# Mutational analysis of an antibody Fv against a bacterial cupin

The target is a bacterial cupin type-2 domain-containing protein: MKILLKSVILFCMCISFQTINAQDKTYTIEDCVNTFSKDEAIPTKVGYQYWFADKDFLDGRTLKLSVVAPGKSTHAPHQHHEDEFFYVLEGTAKFYLNGKEVVVEANTSLYCPPNSMHGISNAGAIELKYLVIKKYEKQ

The starting Fv, with heavy (H:) and light (L:) chains each numbered sequentially, is: VH: QVELVQSGAEVKKPGESLKISCKGSGYKFRRRYVGWVRQAPGKGLEWMGIIAMFSSNTRYSPSFQGQVTISADKSISTAYLQWSSLKASDTAMYYCATSKNSSEPLDYWGQGTLVTVSS VL: DIALTQPASVSGSPGQSITISCTGTSSDIEELDSVSWYQQHPGKAPKLMIYDEDIRPSGVSNRFSGSKSGNTASLTISGLQAEDEADYYCSSYNEDREIKVFGGGTKLTVL

A model of the two together, with the target as the first chain:
């Protein structure tokens, strides 16, 4: 009993030590600050996008700016098992969710539940700017 | 706008270790990815793998997984390609190149590092 | 997509148009993803000419254009000039494996 307990304690300490060292990705304050830069934005056919955090930054969590020209969208409504949020920063968005649509203005959060058919498009006369917050999981 | 400067040419023997470097400069280089590309003499380009400068997360081509180590030191804006035991078949030009993320194109390229491995 | 096939060489006369193809070789590939094209002159590092199938980086001549249909991408050079003589490589991104692949390269000769 006592010998087994000592062996378990030593094994747990070794695992904890290795786990801490293996998972320690040191981030500076500069690594955690990402200011939009047009030069580092990725052009699209309908505007541009900018990844403040892509799926390799964390454990698949992302934060992306999408900018879309009037009357356009990056893609047709689609479906995936990951949920996501849109947050409208500027302009007017049309949000599609499971056969229904709503038009919203800036400062609006839009939730896309898991496995929903969802989409967002520019319903206004100026550029639509919105954030996309999603955690990707490998399919 | 982004500039990549690689370490100088290397002449090595089989079995020796080697670590070559790629130093980047320019605005937000720490937000970029650095890929490594091999070109054997008279041959085409081979994508070896990529590293995110800010997190050191890496992805390797299956052909190079376990054959080389890609690493980075973001404090000095430098990526590395390393062999623990060189083979004559490692003789090639090695380019580093950057991208905005792992799926984006390699938009800026270093000058290349020629590695020669012979007895 | 694991491998990309390009013709080993193509040739053209000054002023003509030429097209270089790039085809995925796996029967399971439905279409290529994130295709880019690189130009390499002898002794020089590659240069990005086209990305995302058809977008030119700033500073690349509009004589260079790209397209994609399914598992085949194409680079077209119009108004061929002597300085276009180089090796050309396509590259695609495999989303499932999160890796890039280069084609074998095409030597363009300007006669």
């Amino acid at each position: 009993m006592k010998i087994l307990l000592k062996s378990v304690i030593l094994f747990c300490m070794c695992i904890s030590f290795q786990t801490i060292n293996a998972q320690d990705k040191t981030y500076t304050i500069e690594d955690c600050v990402n200011t939009f830069s047009k030069d580092e934005a990725i052009p699209t056919k309908v505007g541009y996008q900018y990844w403040f955090a892509d799926k390799d930054f964390l454990d698949g969590r992302t934060l992306k700016l999408s900018v879309v020209a009037p009357g356009k969208s990056t893609h047709a409504p689609h479906q995936h098992h990951e949920d996501e949020f849109f947050y409208v920063l500027e302009g007017t968005a049309k949000f599609y969710l499971n056969g229904k649509e709503v038009v919203v203005e800036a400062n609006t959060s839009l939730y896309c539940p898991p496995n929903s058919m969802h989409g967002i498009s520019n319903a206004g006369a100026i550029e639509l700017k919105y954030l996309v917050i999603k955690k990707y999981e490998k399919q | 706008q982004v500039e990549l400067v690689q370490s100088g040419a290397e002449v090595k023997k089989p079995g020796e270790s080697l670590k070559i470097s790629c130093k980047g400069s320019g605005y937000k280089f720490r937000r970029r990815y650095v890929g490594w590309v091999r070109q054997a003499p008279g041959k085409g380009l081979e994508w070896m793998g990529i590293i995110a400068m800010f997190s050191s997360n890496t992805r390797y081509s299956p052909s190079f997984q376990g054959q080389v180590t890609i690493s980075a030191d973001k404090s000095i804006s430098t990526a590395y390609l390393q062999w623990s035991s060189l083979k004559a078949s490692d003789t090639a030009m090695y380019y580093c190149a950057t991208s905005k993320n792992s799926s984006e194109p390699l938009d800026y390229w270093g000058q290349g590092t020629l590695v020669t491995v012979s007895s | 997509d694991i491998a990309l096939t390009q013709p080993a060489s193509v040739s053209g006369s000054p002023g003509q148009s030429i097209t270089i193809s790039c085809t995925g070789t796996s029967s399971d590939i439905e279409e290529l993803d994130s295709v880019s094209w690189y130009q390499q002159h002898p002794g020089k590092a590659p240069k990005l000419m086209i990305y995302d199938e058809d977008i030119r980086p700033s500073g690349v001549s509009n004589r260079f254009s790209g397209s994609k249909s399914g598992n085949t991408a194409s680079l077209t050079i119009s108004g061929l000039q002597a300085e276009d003589e180089a090796d050309y490589y396509c590259s695609s991104y495999n989303e499932d494996r999160e890796i890039k692949v280069f084609g074998g390269g095409t030597k363009l000769t300007v006669l």

All structures and effects on binding described here are computed predictions rather than measurements.

## H:Arg31Gly

The first mutant removes the side chain of H:Arg31, a CDR-H1 residue that hydrogen-bonds to the target backbone at Asp31 and Val33 and rests against Asn34. Predicted binding after the mutation is greatly reduced, and the starting Fv remains the working design. The mutant cannot be placed reliably on the target, so its contacts are unknown. Glycine probably both removes an anchor and loosens the loop.

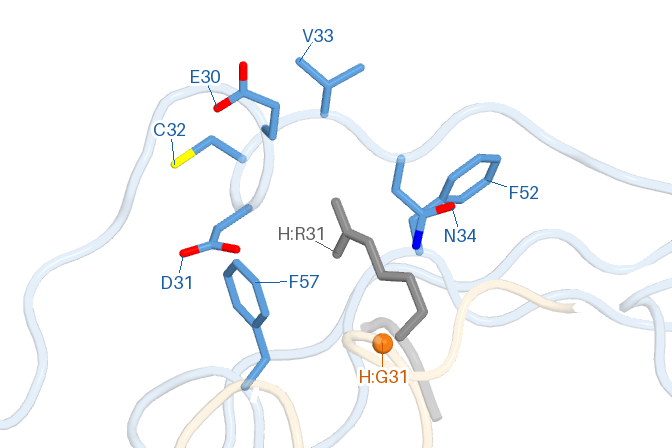
H:Arg31Gly is shown with the old side chain in gray, the new residue in orange, and target residues including Asp31, Val33 and Asn34 in blue. Only one of the repeated predictions is pictured each time, with dashes for its possible hydrogen bonds; only those that persist from model to model count as bonds in the text.

## L:Asp96Asn

In CDR-L3, L:Asp96 makes a backbone hydrogen bond to target Lys138. With asparagine in its place, the binder is predicted to roughly match the working design, and the mutation is not kept. Asparagine holds no consistent contact with the target, which suggests that the original bond contributes little.

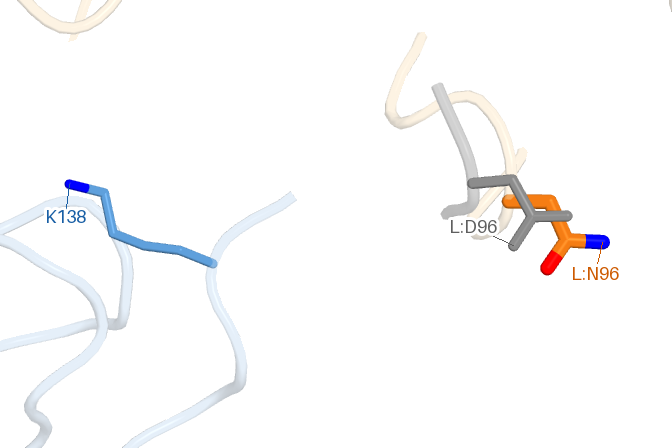
L:Asp96Asn is shown with target Lys138.

## H:Asn57Val

H:Asn57 in CDR-H2 hydrogen-bonds to the backbone of target Asp56. Relative to the working design, valine here makes the Fv a far better predicted binder, and it is carried forward.

Valine lies against target Asp56. Elsewhere, the hydrogen bond from H:Ser102 to that residue and the salt bridge from L:Asp54 to target Lys45 disappear, and H:Arg59 comes near the like charge of target Lys55. A compact nonpolar group may be cheaper to bury than an amide, although the contacts alone do not explain so large a gain.

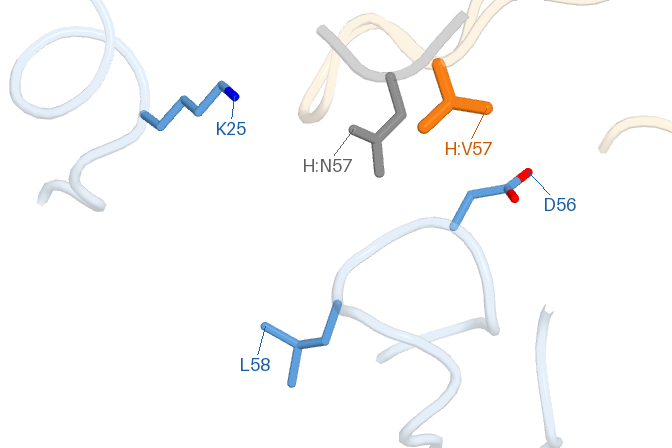
H:Asn57Val is shown with target Lys25, Asp56 and Leu58.

## H:Val57Glu

The next mutant replaces this valine, which sits against target Asp56, with glutamate. The mutation weakens the modelled interaction, so valine stays. Glutamate forms a salt bridge with target Lys25, and the bridge from L:Asp54 to target Lys45 returns. However, the new acid still lies against target Asp56, where repulsion and the cost of shedding water probably outweigh both gains.

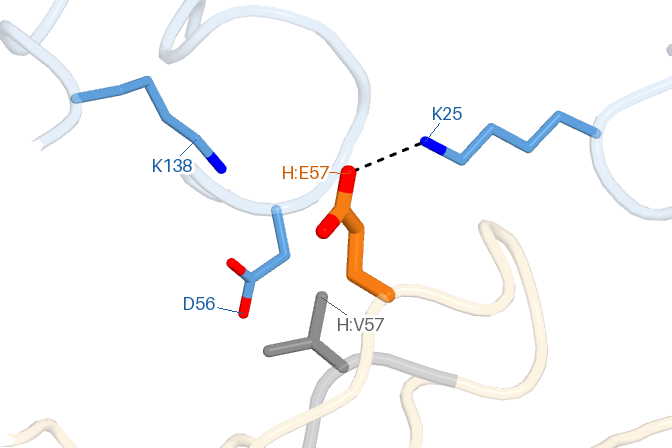
H:Val57Glu is shown with target Lys25, Asp56 and Lys138.

## H:Ser55His

H:Ser55, also in CDR-H2, hydrogen-bonds to the backbone of target Asp56. When histidine is introduced, predicted affinity falls, and serine is retained. The ring contacts target Tyr27 and Phe57, and the backbone hydrogen bond shifts to Phe57. Among the changes further away, H:Lys100 loses its bond to the backbone of target Asp39, so accommodating the ring may disturb the fit in this background.

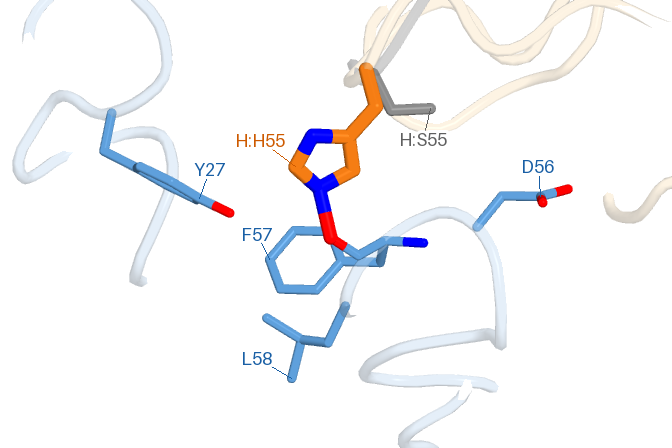
H:Ser55His is shown with target Tyr27, Asp56 and Phe57.

## H:Lys100Glu

This mutation reverses a charge in CDR-H3, where H:Lys100 hydrogen-bonds to the target backbone at Asp39 and Ala41 and lies along Glu40 and Ile42. Computed binding afterwards is sharply reduced, and lysine is kept.

Of those contacts, glutamate preserves only the one with target Ile42. H:Arg32 also loses its salt bridge to target Glu40, which pairs with H:Lys28 instead. A carboxylate cannot donate hydrogen bonds to backbone carbonyls, and this acidic stretch of the target probably repels it.

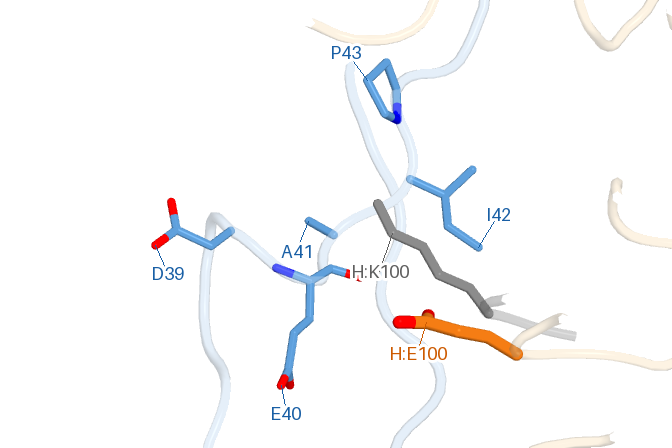
H:Lys100Glu is shown with target Asp39, Glu40, Ala41 and Ile42.

## H:Glu104Gln

H:Glu104 in CDR-H3 rests on target Ile42. With glutamine in place, the mutant is expected to outbind the working design, and it takes over that role. The contact with target Ile42 persists, while H:Arg59 is no longer close to target Lys55. Because the two side chains have nearly the same shape, the likely benefit is the removal of a charge beside a hydrophobic residue.

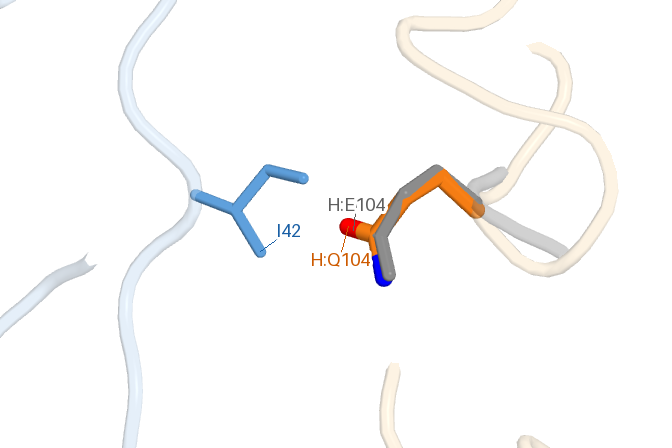
H:Glu104Gln is shown with target Ile42.

## H:Ser55His alongside H:Gln104

Histidine again replaces H:Ser55, which still bonds to the backbone of target Asp56. Relative to the updated working design, the mutant is predicted to be a roughly equivalent binder, and it is not adopted.

Histidine now hydrogen-bonds to target Lys25 and contacts Tyr27, Phe57 and Leu58, but L:Glu98 loses its salt bridge to target Lys55. These changes may cancel. In both backgrounds, extra local contact comes with a loss elsewhere.

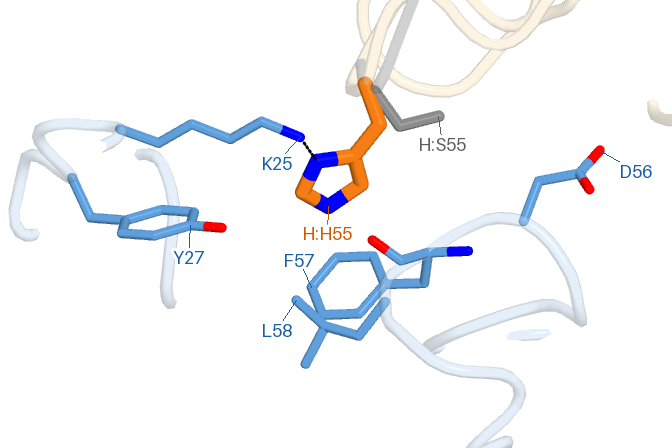
H:Ser55His is shown with target Lys25, Tyr27, Phe57 and Leu58.

## L:Tyr51Phe

The framework residue L:Tyr51 only grazes target Pro43, and phenylalanine removes its hydroxyl. The mutation leaves the predicted strength of the interaction essentially unchanged and is set aside. The ring settles against target Pro43, and both L:Asp52 and L:Glu53 form salt bridges with target Lys45. The contacts do not reveal why these additions bring no benefit.

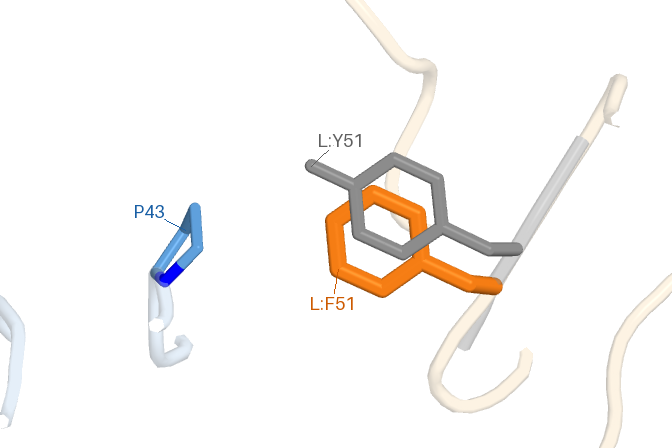
L:Tyr51Phe is shown with target Pro43.

## H:Phe54Leu

H:Phe54 in CDR-H2 sits against target Tyr27, Asp31 and Phe57. When leucine takes its place, predicted affinity rises, and the mutation joins the working design. Leucine keeps the contacts with target Asp31 and Phe57, and H:Arg31 gains a hydrogen bond to the backbone of target Glu30. The smaller hydrophobic side chain may let the neighbouring CDR-H1 loop seat more closely.

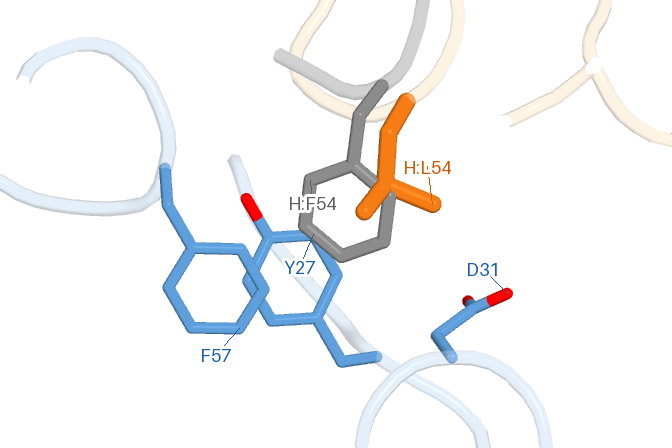
H:Phe54Leu is shown with target Tyr27, Asp31 and Phe57.

## H:Lys100Ala

Alanine truncates H:Lys100, which bonds to the target backbone at Asp39 and Ala41 and contacts Glu40 and Ile42. Modelled binding after the truncation is reduced, so lysine again stays. Like glutamate, alanine touches only target Ile42. Together, the two mutants suggest that the reach, hydrogen bonds and charge of lysine are useful in themselves, and that an acid adds a further penalty.

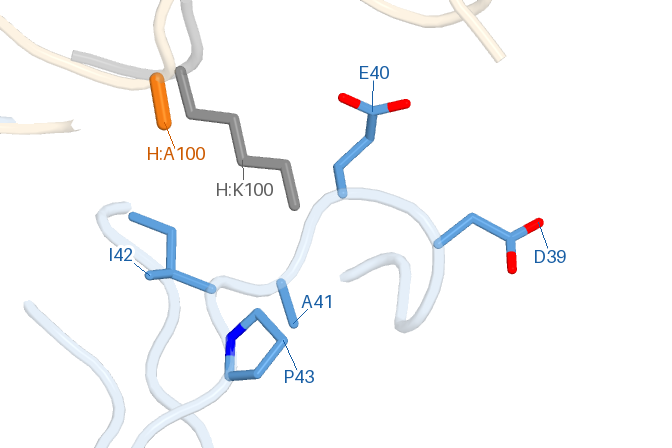
H:Lys100Ala is shown with target Asp39, Glu40, Ala41 and Ile42.

## H:Asn101Leu

H:Asn101 in CDR-H3 makes only glancing contact with target Ile42 and Trp51. With leucine here, the binder is predicted to outperform the working design, and the mutation is kept. Leucine packs against both residues and also against target Asp54. It probably covers a hydrophobic patch that the polar amide matches poorly.

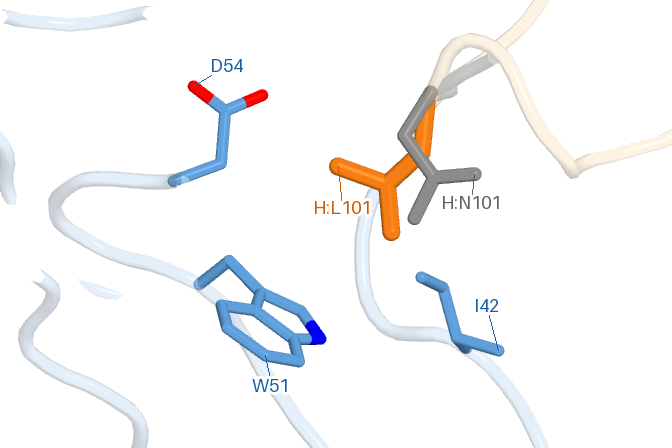
H:Asn101Leu is shown with target Ile42, Trp51 and Asp54.

## H:Leu54Ile

In the current working design, H:Leu54 touches target Tyr27, Asp31 and Phe57. Its isomer isoleucine gives a comparable predicted binder, and leucine remains. Isoleucine contacts target Asp31 and Phe57 but not Tyr27, which suggests that moderate size and aliphatic character matter more here than the position of the branch.

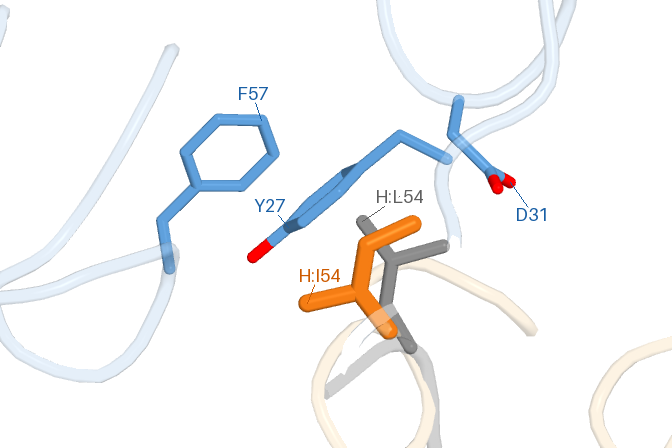
H:Leu54Ile is shown with target Tyr27, Asp31 and Phe57.

## H:Ser55Asn

Asparagine replaces H:Ser55, the hydrogen-bond partner of the target Asp56 backbone. The mutation leaves computed binding about where it was, so serine stays. Asparagine preserves that bond, and it also touches and hydrogen-bonds to target Tyr27. However, H:Tyr33 no longer packs against target Asp56, and H:Lys74 loses its bond to the backbone of target Thr26. As with histidine, a larger residue seems to trade one set of contacts for another.

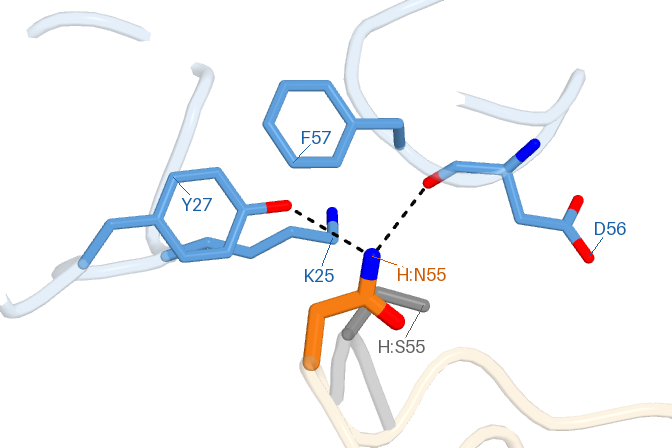
H:Ser55Asn is shown with target Lys25, Tyr27, Asp56 and Phe57.

## H:Phe54Leu, H:Asn57Val, H:Asn101Leu and H:Glu104Gln combined

The best design carries these four heavy-chain mutations. Its interface is modelled with confidence, and it is predicted to bind far better than the starting Fv.

Its sequence is: VH: QVELVQSGAEVKKPGESLKISCKGSGYKFRRRYVGWVRQAPGKGLEWMGIIAMLSSVTRYSPSFQGQVTISADKSISTAYLQWSSLKASDTAMYYCATSKLSSQPLDYWGQGTLVTVSS VL: DIALTQPASVSGSPGQSITISCTGTSSDIEELDSVSWYQQHPGKAPKLMIYDEDIRPSGVSNRFSGSKSGNTASLTISGLQAEDEADYYCSSYNEDREIKVFGGGTKLTVL

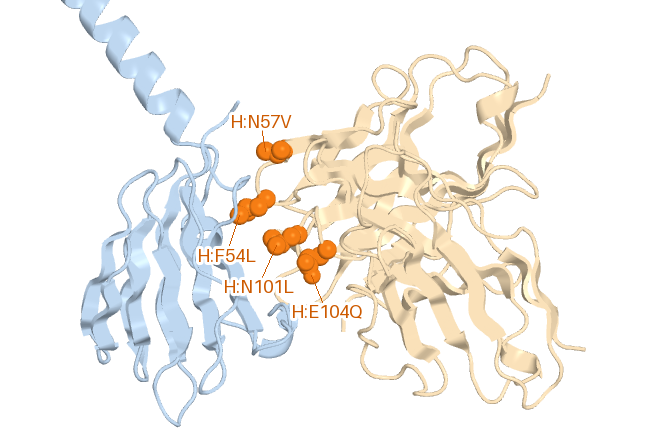
The final complex is shown with the target in pale blue, the binder in pale orange and the mutated side chains as orange spheres.

The predictions favor a binder that meets this acidic surface with long, basic hydrogen-bond donors, notably H:Arg31 and H:Lys100, which both grip the target backbone. Other polar contacts are present but untested by mutation: H:Arg30 and H:Lys74 pair with target Asp31, H:Arg32 with Glu40, and H:Arg59 with Asp56, while H:Tyr33 hydrogen-bonds to target Asp54 and Asp56.

Around these anchors, the predictions favor uncharged side chains of moderate size: leucine or isoleucine at H:54 against target Phe57, valine at H:57 against target Asp56, leucine at H:101 over target Ile42 and Trp51, and glutamine at H:104 beside target Ile42. Serine is sufficient at H:55, and the light-chain mutations examined make little difference. The changes to avoid are truncation of either basic anchor and an acid at H:57, H:100 or H:104, even where that acid can form a new salt bridge.